Client: The target is pantetheine-phosphate adenylyltransferase from Mycoplasmoides: MKTKKALFAGTFEIFHSGHVDVLLQAAGLFDFVYVAVSYNPYKTNASPIDERLERAQAKIAELKLTNVAVIKNNGFGVICARLNGCQYLVRGIRNVNDVQHELDLATRNQELEPTIRTVLLVAKNELRHTSSTNILTPKK

The starting antibody Fv, numbered sequentially along each chain, is: VH: EVQLVQSGAEVKKPGESLRISCKGSGYTFTDAIISWVRQMPGKGLEWMGRIYPGNSRTNYSPSFQGHVTLSADKSISTAYLQWSSLKASDTAIYYCARQTMTEHKVSISWGQGTLVTVSS VL: DIQMTQSPSSLSASVGDRVTITCRASQSINLYVNWYQQKPGKAPKLLIYAVFYLASGVPSRFSGRLSGTDFTLTISSLQPEDFATYYCQQLDDDVYTFGQGTKVEIK

Predicted complex (target, then binder):
């Protein structure tokens, strides 16, 4: 069997516990996982890409994951996956509100790169409400 | 429906100041960048710079840095291109363009253009 | 500064011809490269974004390709409405550079 490689792409402004959950699941399912930190040339409110890359790399080192690497995504995720020899894109879903968006994205990615499949990983119950917005909201 | 409506044509003399406008509608003004593009008579497109109205951050082409100023007024969904001192070589059509990207799609909407004529 | 060298600067072609236009980046860049069509007196129109993908409503005779630092736009069978000027644009980092343009004229 060929090595199964997956790409987990995102902005990763904050690599929060929801992202860690998805990454741990992916690292257990695939032989290798790329965490691809995405640049969007039409949005300038994200932190500099090098800072986001450093934060993601530090988090992965903290988790002691040996089959994961952090890379810069210089285009759409499906092209990044193809160029890095990945057969899979990994996305997390938290609840029914995510499902339509993720199905639409997976459908469009399939049309763009038919040889690459999307794998949707269900977040743990206690983490399904975690997001960048939720992290910024004070907790009791 | 996204629309960008630019201010009308201008006739100016060298040394005069000018501000032209680009009013956006049909979208959340602070969610997209606005680029300005120059096209001199009979010439190609030149990117001048962009502004992100959400935080007022600007980036300029080195060719236009210090010659023009980009700004935006969020309260009226309007972006501006401004010269403190026009030159005859500023004679051109100026376009604004709203630019957005999702994870798999790019959308660009253009204003109709503003003709600026600078002559003695 | 990243420069996009577009070639040819102009070409003459007949309806039905296959037309190829090339933009060469002065250095390695990301894959956010767009192609535009502009007709006289009109604002530019997006044809292709992110090197490969057709904008909404753009006919399938238009296609984009990448080889190294060369980005190409191909029109597989030129139609009367395709006589226009074409521009590439790169969006690597903070500066969005256009190529010089290619005027496609009727032979």
């Amino acid at each position: 069997m060929k090595t199964k490689k997956a790409l987990f792409a995102g902005t990763f402004e904050i690599f929060h516990s929801g992202h860690v959950d998805v990454l741990l699941q992916a690292a257990g399912l695939f032989d290798f996982v790329y965490v691809a930190v995405s640049y969007n040339p039409y949005k300038t409110n994200a932190s500099p890409i090098d800072e986001r890359l450093e934060r993601a790399q530090a988090k992965i080192a903290e988790l002691k994951l040996t089959n994961v690497a952090v890379i810069k995504n210089n285009g759409f995720g499906v092209i990044c996956a193809r160029l890095n020899g990945c057969q899979y894109l990994v996305r997390g879903i938290r609840n029914v509100n995510d499902v339509q968006h993720e199905l639409d994205l997976a459908t469009r990615n399939q049309e763009l790169e038919p040889t690459i499949r999307t794998v949707l990983l269900v977040a743990k119950n206690e983490l399904r409400h975690t997001s960048s917005t939720n992290i910024l909201t004070p907790k009791k | 429906e996204v629309q960008l409506v630019q201010s009308g044509a201008e006739v100016k003399k060298p040394g005069e100041s000018l501000r032209i406008s680009c009013k956006g509608s049909g979208y959340t003004f602070t969610d997209a960048i606005i680029s300005w593009v120059r096209q001199m008579p009979g010439k190609g497109l030149e990117w001048m710079g962009r502004i992100y109205p959400g935080n007022s951050r600007t980036n300029y082409s080195p060719s236009f840095q210090g010659h023009v100023t980009l700004s935006a007024d969020k309260s009226i969904s309007t972006a501006y291109l401004q010269w403190s001192s026009l030159k005859a070589s500023d004679t051109a059509i100026y376009y604004c363009a709203r630019q957005t990207m999702t994870e798999h799609k790019v959308s660009i909407s253009w204003g109709q253009g503003t003709l600026v004529t600078v002559s003695s | 500064d990243i420069q996009m060298t577009q070639s040819p600067s102009s070409l003459s072609a007949s309806v039905g011809d296959r037309v190829t236009i090339t933009c060469r980046a002065s250095q390695s860049i990301n894959l956010y490269v767009n192609w535009y069509q502009q007709k006289p007196g009109k604002a530019p129109k997006l044809l292709i974004y992110a090197v490969f993908y057709l904008a909404s409503g753009v006919p399938s005779r238009f296609s984009g390709r990448l080889s190294g630092t060369d980005f190409t736009l191909t029109i597989s069978s030129l139609q009367p409405e395709d006589f226009a000027t074409y521009y590439c644009q790169q969006l690597d980092d903070d500066v969005y550079t256009f190529g010089q343009g290619t005027k496609v004229e009727i032979k």

Consultant: Every structure and binding effect here is a model's prediction, with nothing measured in the lab.

Client: The first trial pairs VH Q99W with VL F52W. What happens?

Consultant: VH Gln99 rests against target Tyr42, and VL Phe52 against target Ile79. The pair scores below the starting design, which remains the baseline. VH Trp99 still meets target Tyr42, but VL Trp52 finds no stable partner, and VH Met101 loses target Phe76. The bulky indoles may fit poorly, though neither can be blamed alone.

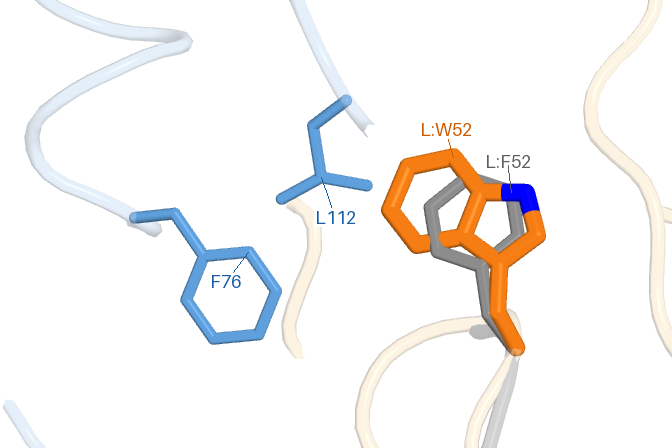
VL F52W near target Phe76 and Leu112, with the old binder overlaid on the new pose, the old side chain gray, the new one orange and target residues blue. Dashes in these pictures mark polar contacts in a single prediction; the description keeps to bonds found in a majority of the models.

Client: What about VL Y49L?

Consultant: This framework tyrosine lies against target Phe76. Leucine brings a large predicted loss, so tyrosine stays. No reliable pose emerges to show new contacts, but a shorter, branched side chain probably cannot stand in for a flat ring here.

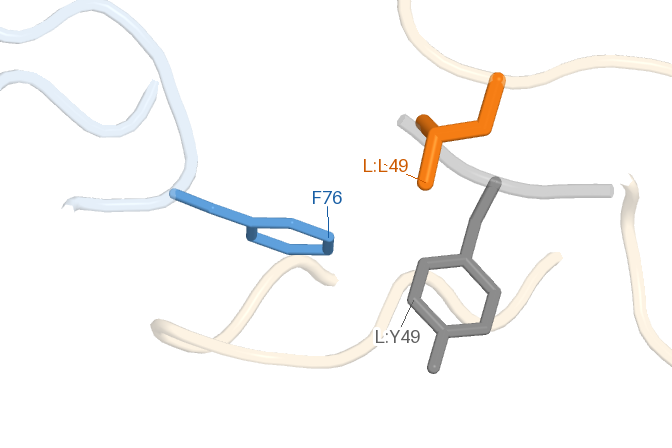
VL Y49L beside target Phe76.

Client: And VL Y32Q, in CDR-L1?

Consultant: The tyrosine touches target Tyr39, Pro41, Asn74, Gly75 and Phe76, and hydrogen-bonds to the backbones of Tyr39 and Gly75. Glutamine is predicted to diminish binding and is dropped. It keeps only target Pro41 and Asn74, bonding to the latter's backbone, while VL Leu31 loses its own backbone bond there. New VH contacts apparently cannot make up for a ring that spans two target loops.

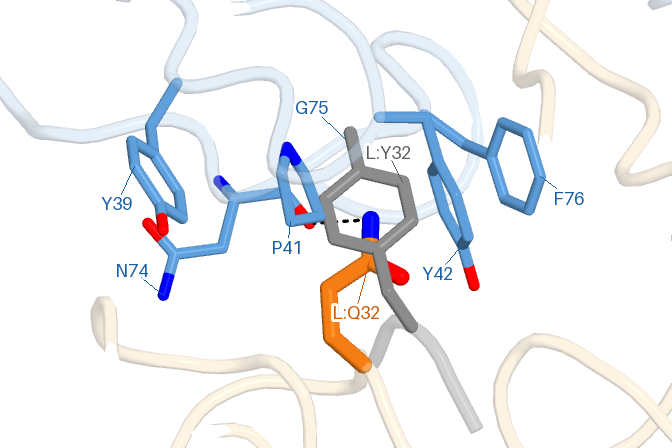
VL Y32Q among target Tyr39, Pro41, Tyr42, Asn74, Gly75 and Phe76.

Client: How does VH Y52N fare?

Consultant: This CDR-H2 tyrosine only grazes target Thr44. The replacement gives a predicted gain and enters the baseline. Asparagine hydrogen-bonds to Thr44, suggesting that a short amide suits this polar loop residue better than a large ring does.

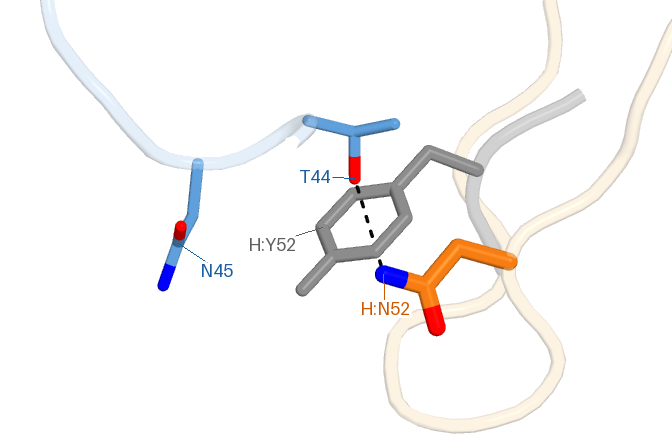
VH Y52N near target Thr44 and Asn45.

Client: What does VH T100I do?

Consultant: The threonine, in CDR-H3, has only marginal contact with target Tyr42. Isoleucine is predicted to boost binding and is carried forward. It hardly touches Tyr42 either, but VH Glu103 now meets target Phe76, hydrogen-bonds to the backbone of target Gly77, and bonds through its own backbone to target Arg108. Meanwhile VH Gln99 loses target Tyr42, and VL Tyr32 loses its bonds to the target backbone. The benefit seems indirect, perhaps arising from how CDR-H3 settles.

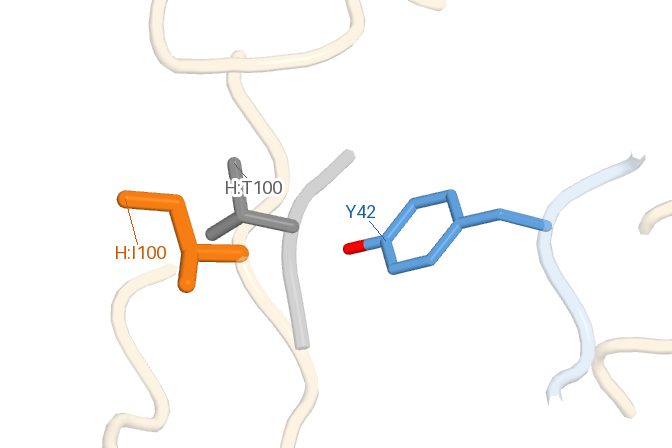
VH T100I near target Tyr42.

Client: Suppose VH T102I and VH E103R come together.

Consultant: VH Thr102 leans on target Tyr42, while VH Glu103 touches target Phe76 and Leu105 and bonds to Gly77 and Arg108. The result is a predicted loss, and neither is kept. The pose moves, VH Ile102 has no lasting contact, and VH Arg103 trades the glutamate's partners for a salt bridge with target Asp104. That bridge may be worth less than what it displaces, though this trial cannot separate the replacements.

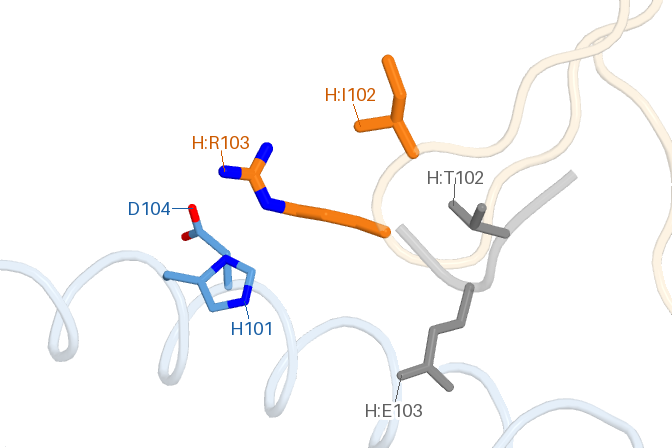
VH T102I and E103R with target His101 and Asp104, the old binder overlaid on the new pose.

Client: And VH E103R with VL I29V?

Consultant: VH Glu103 starts with those same partners, and VL Ile29 just brushes target Asn74. This pair scores below the baseline and is set aside. VH Arg103 again bridges to target Asp104 and also bonds to His101, while VL Val29 holds no contact. VH His104 loses target Leu105, and VH Val106 loses target Phe76. Arginine, common to both pairs, is the likelier cause, since its length and opposite charge could redirect the loop.

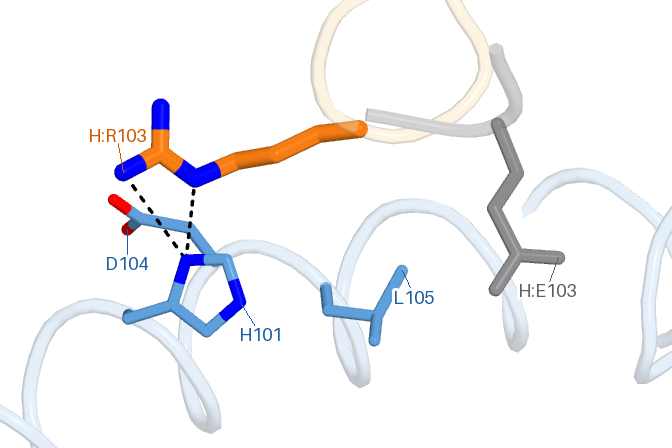
VH E103R with target His101, Asp104 and Leu105, the old binder overlaid on the new pose.

Client: What comes of VL Y53R, in CDR-L2?

Consultant: The tyrosine sits against target Ile79 and Leu112 and hydrogen-bonds to Glu113. Arginine scores far below the baseline, which stands. Of those partners it retains only Leu112, the binder shifts, and VH Glu103 loses its links to target Phe76, Gly77 and Arg108. A positive charge might look attractive near a glutamate, but this site seems to prefer a ring for its hydrophobic residues and a hydroxyl for the acid.

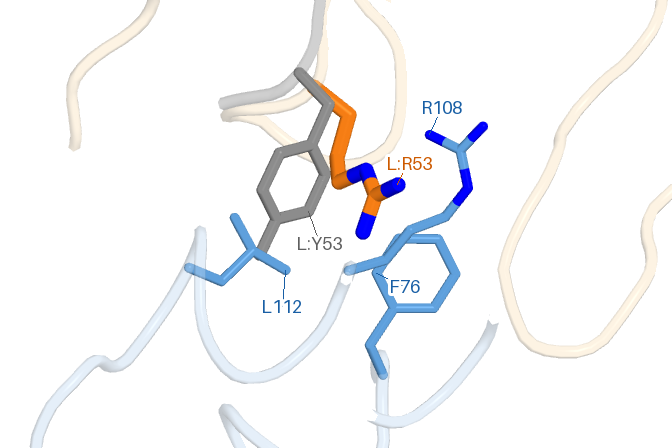
VL Y53R with target Phe76, Arg108 and Leu112, the old binder overlaid on the new pose.

Client: How about VL Y32P?

Consultant: In the baseline, this tyrosine covers target Tyr39, Pro41, Gly75 and Phe76. Proline gives a predicted loss and is discarded. In an altered pose it touches only target Asn74, whose backbone bond with VL Leu31 disappears. As with glutamine, the missing ring probably matters, and proline may also constrain the loop.

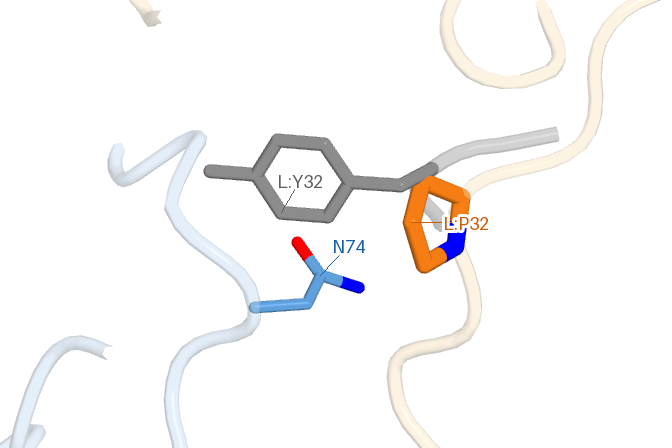
VL Y32P beside target Asn74, the old binder overlaid on the new pose.

Client: What is the effect of VL F52N?

Consultant: The phenylalanine contacts target Ile79 and Arg82, both in a helix. Asparagine is predicted to diminish binding sharply, so the baseline holds. It makes no persistent contact, and VL Asp93 loses a hydrogen bond to target Tyr39. A small amide presumably leaves this nonpolar patch uncovered. Tryptophan also loses contact here, so fit seems to matter more than sheer bulk.

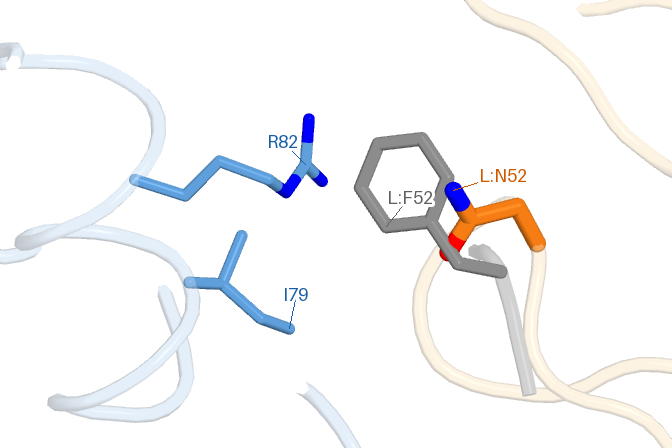
VL F52N near target Ile79 and Arg82.

Client: And VL F52Y together with VL D93E?

Consultant: VL Phe52 again starts on target Ile79 and Arg82. VL Asp93, in CDR-L3, touches target Tyr39 and bonds to it through both backbone and side chain. The pair scores above the baseline, and both are adopted. VL Tyr52 keeps target Ile79 but not Arg82. VL Glu93 gives up the side-chain bond, yet stays on target Tyr39 and reaches Pro41. VL Tyr32 also regains its bond to the target Tyr39 backbone. Glutamate's extra length may help while tyrosine preserves a suitable ring, but neither earns separate credit.

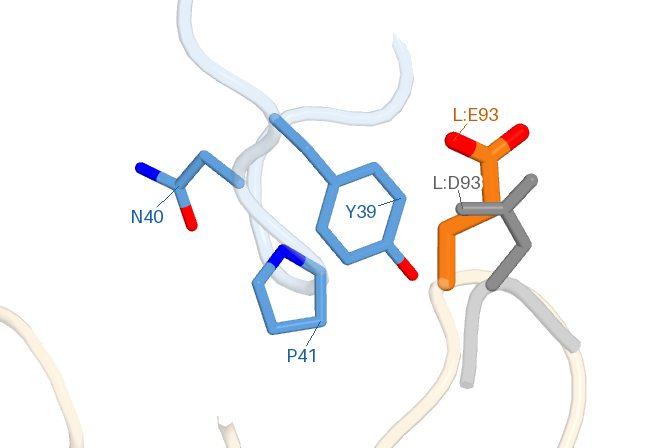
VL D93E beside target Tyr39, Asn40 and Pro41.

Client: What happens with VL A50I?

Consultant: This CDR-L2 alanine sits against target Phe76. The predicted loss is large, and alanine stays. Isoleucine touches target Gly75 as well as Phe76, but VH Glu103 loses its hold on target Phe76, Gly77 and Arg108. Added bulk likely crowds this target loop, so a contact gained by VL disrupts those made by VH.

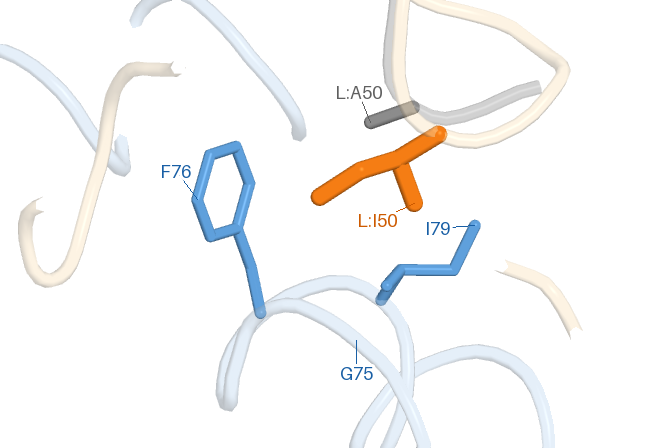
VL A50I with target Gly75, Phe76 and Ile79.

Client: Where does VL Y96S land?

Consultant: This CDR-L3 tyrosine rests on target Tyr42. Serine scores about level with the baseline and is not adopted. It has no regular partner, and VL Tyr32 loses its bond to the target Tyr39 backbone. The contacts do not explain the tolerance, although other binder residues around target Tyr42 may suffice.

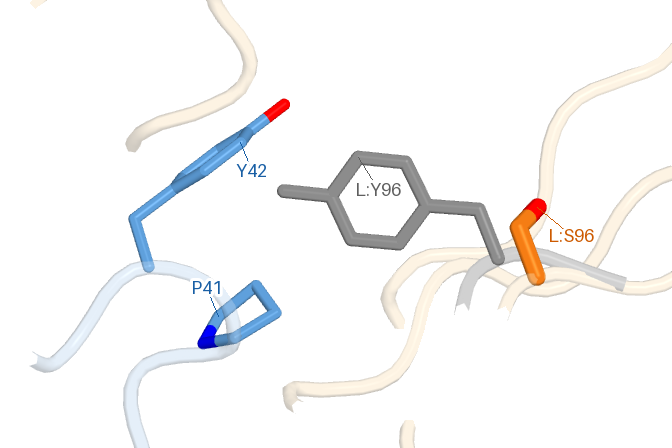
VL Y96S near target Pro41 and Tyr42.

Client: What about VL I29V alone?

Consultant: The isoleucine only skims target Asn74. Predicted binding is essentially unchanged, and the baseline stays. Valine skims the same residue, so the missing carbon seems unimportant. This supports VH E103R as the cause of their joint predicted loss, though the baseline has since changed.

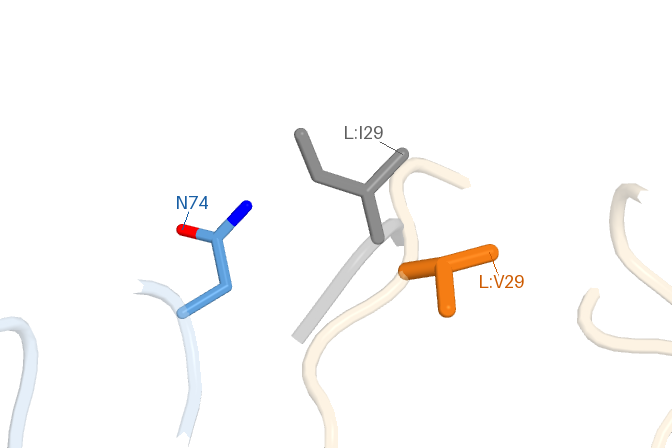
VL I29V near target Asn74.

Client: And VH I100T with VH K105R?

Consultant: VH Ile100 has faint contact with target Tyr42, as VH Lys105 does with target Arg108. Together the replacements are predicted to diminish binding, and neither is retained. VH Thr100 remains marginal, while VH Arg105 puts its positive charge close to target Arg108. VH Glu103 loses its bonds to target Gly77 and Arg108, and VH His104 its bond to target His101. Charge repulsion and the undoing of isoleucine's indirect benefit are both plausible.

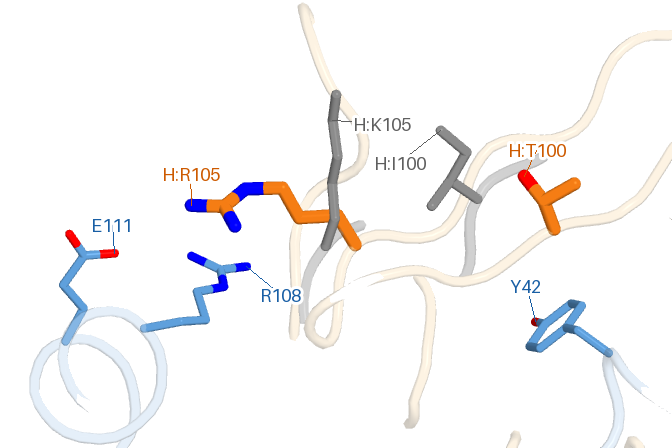
VH I100T and K105R with target Tyr42, Arg108 and Glu111.

Client: How does VL A50Y compare?

Consultant: The alanine's methyl group abuts target Phe76. Tyrosine scores far below the baseline and is rejected. The pose is too uncertain to read contacts from, but together with isoleucine the result suggests there is little room here.

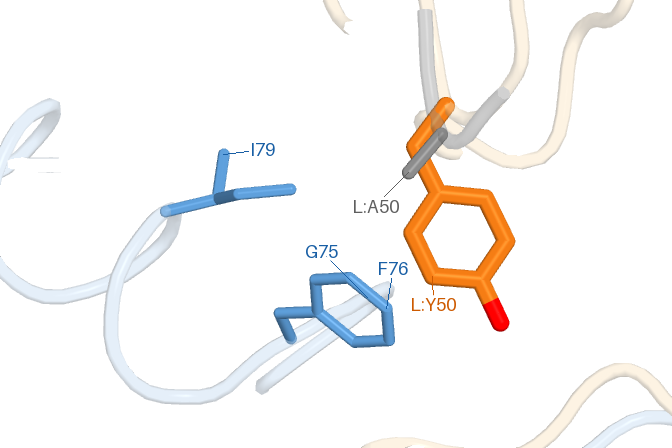
VL A50Y with target Gly75, Phe76 and Ile79.

Client: Which design is best overall?

Consultant: The one carrying VH Y52N, VH T100I, VL F52Y and VL D93E. It shows a large predicted gain over the start, with a confidently modelled interface. Its sequence is: VH: EVQLVQSGAEVKKPGESLRISCKGSGYTFTDAIISWVRQMPGKGLEWMGRINPGNSRTNYSPSFQGHVTLSADKSISTAYLQWSSLKASDTAIYYCARQIMTEHKVSISWGQGTLVTVSS VL: DIQMTQSPSSLSASVGDRVTITCRASQSINLYVNWYQQKPGKAPKLLIYAVYYLASGVPSRFSGRLSGTDFTLTISSLQPEDFATYYCQQLDEDVYTFGQGTKVEIK

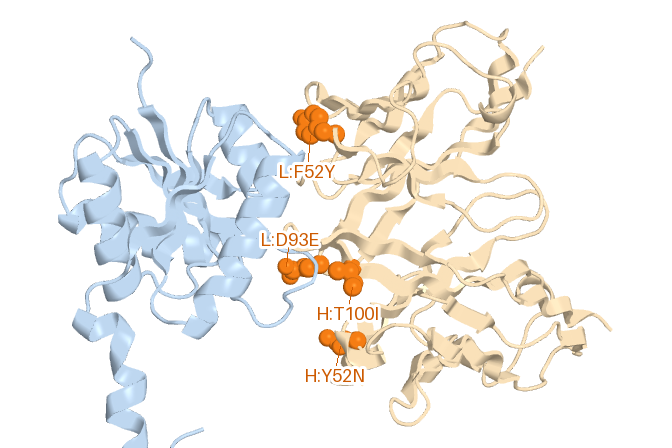
The final complex, with the target pale blue, the binder pale orange and side chains that differ from the start as orange spheres.

Client: So what does this target want from a binder?

Consultant: The predictions favor aromatic rings around target Phe76 and the nearby helices. VL Tyr32 spans the target loops bearing Pro41 and Phe76, VL Tyr49 meets Phe76, and VL Tyr53 links target Ile79, Leu112 and Glu113. VL position 52 suits phenylalanine or tyrosine against target Ile79, while VL position 50 is best left as a small alanine.

They also favor VH Glu103 at the target Gly77 backbone, apparently helped by VH Ile100, and VL Glu93 along target Tyr39 and Pro41, though that is seen only alongside VL Tyr52. Asparagine is preferred to tyrosine at VH position 52, even though its bond to target Thr44 does not persist in the final model. VH Ile33, Met101 and Thr102 and VL Leu91 surround target Tyr42, where the VL Tyr96 ring appears dispensable.

The predictions argue against bulk at VL position 50, against removing the rings at VL positions 32, 49, 52 and 53, and, less certainly, against arginine at VH positions 103 and 105.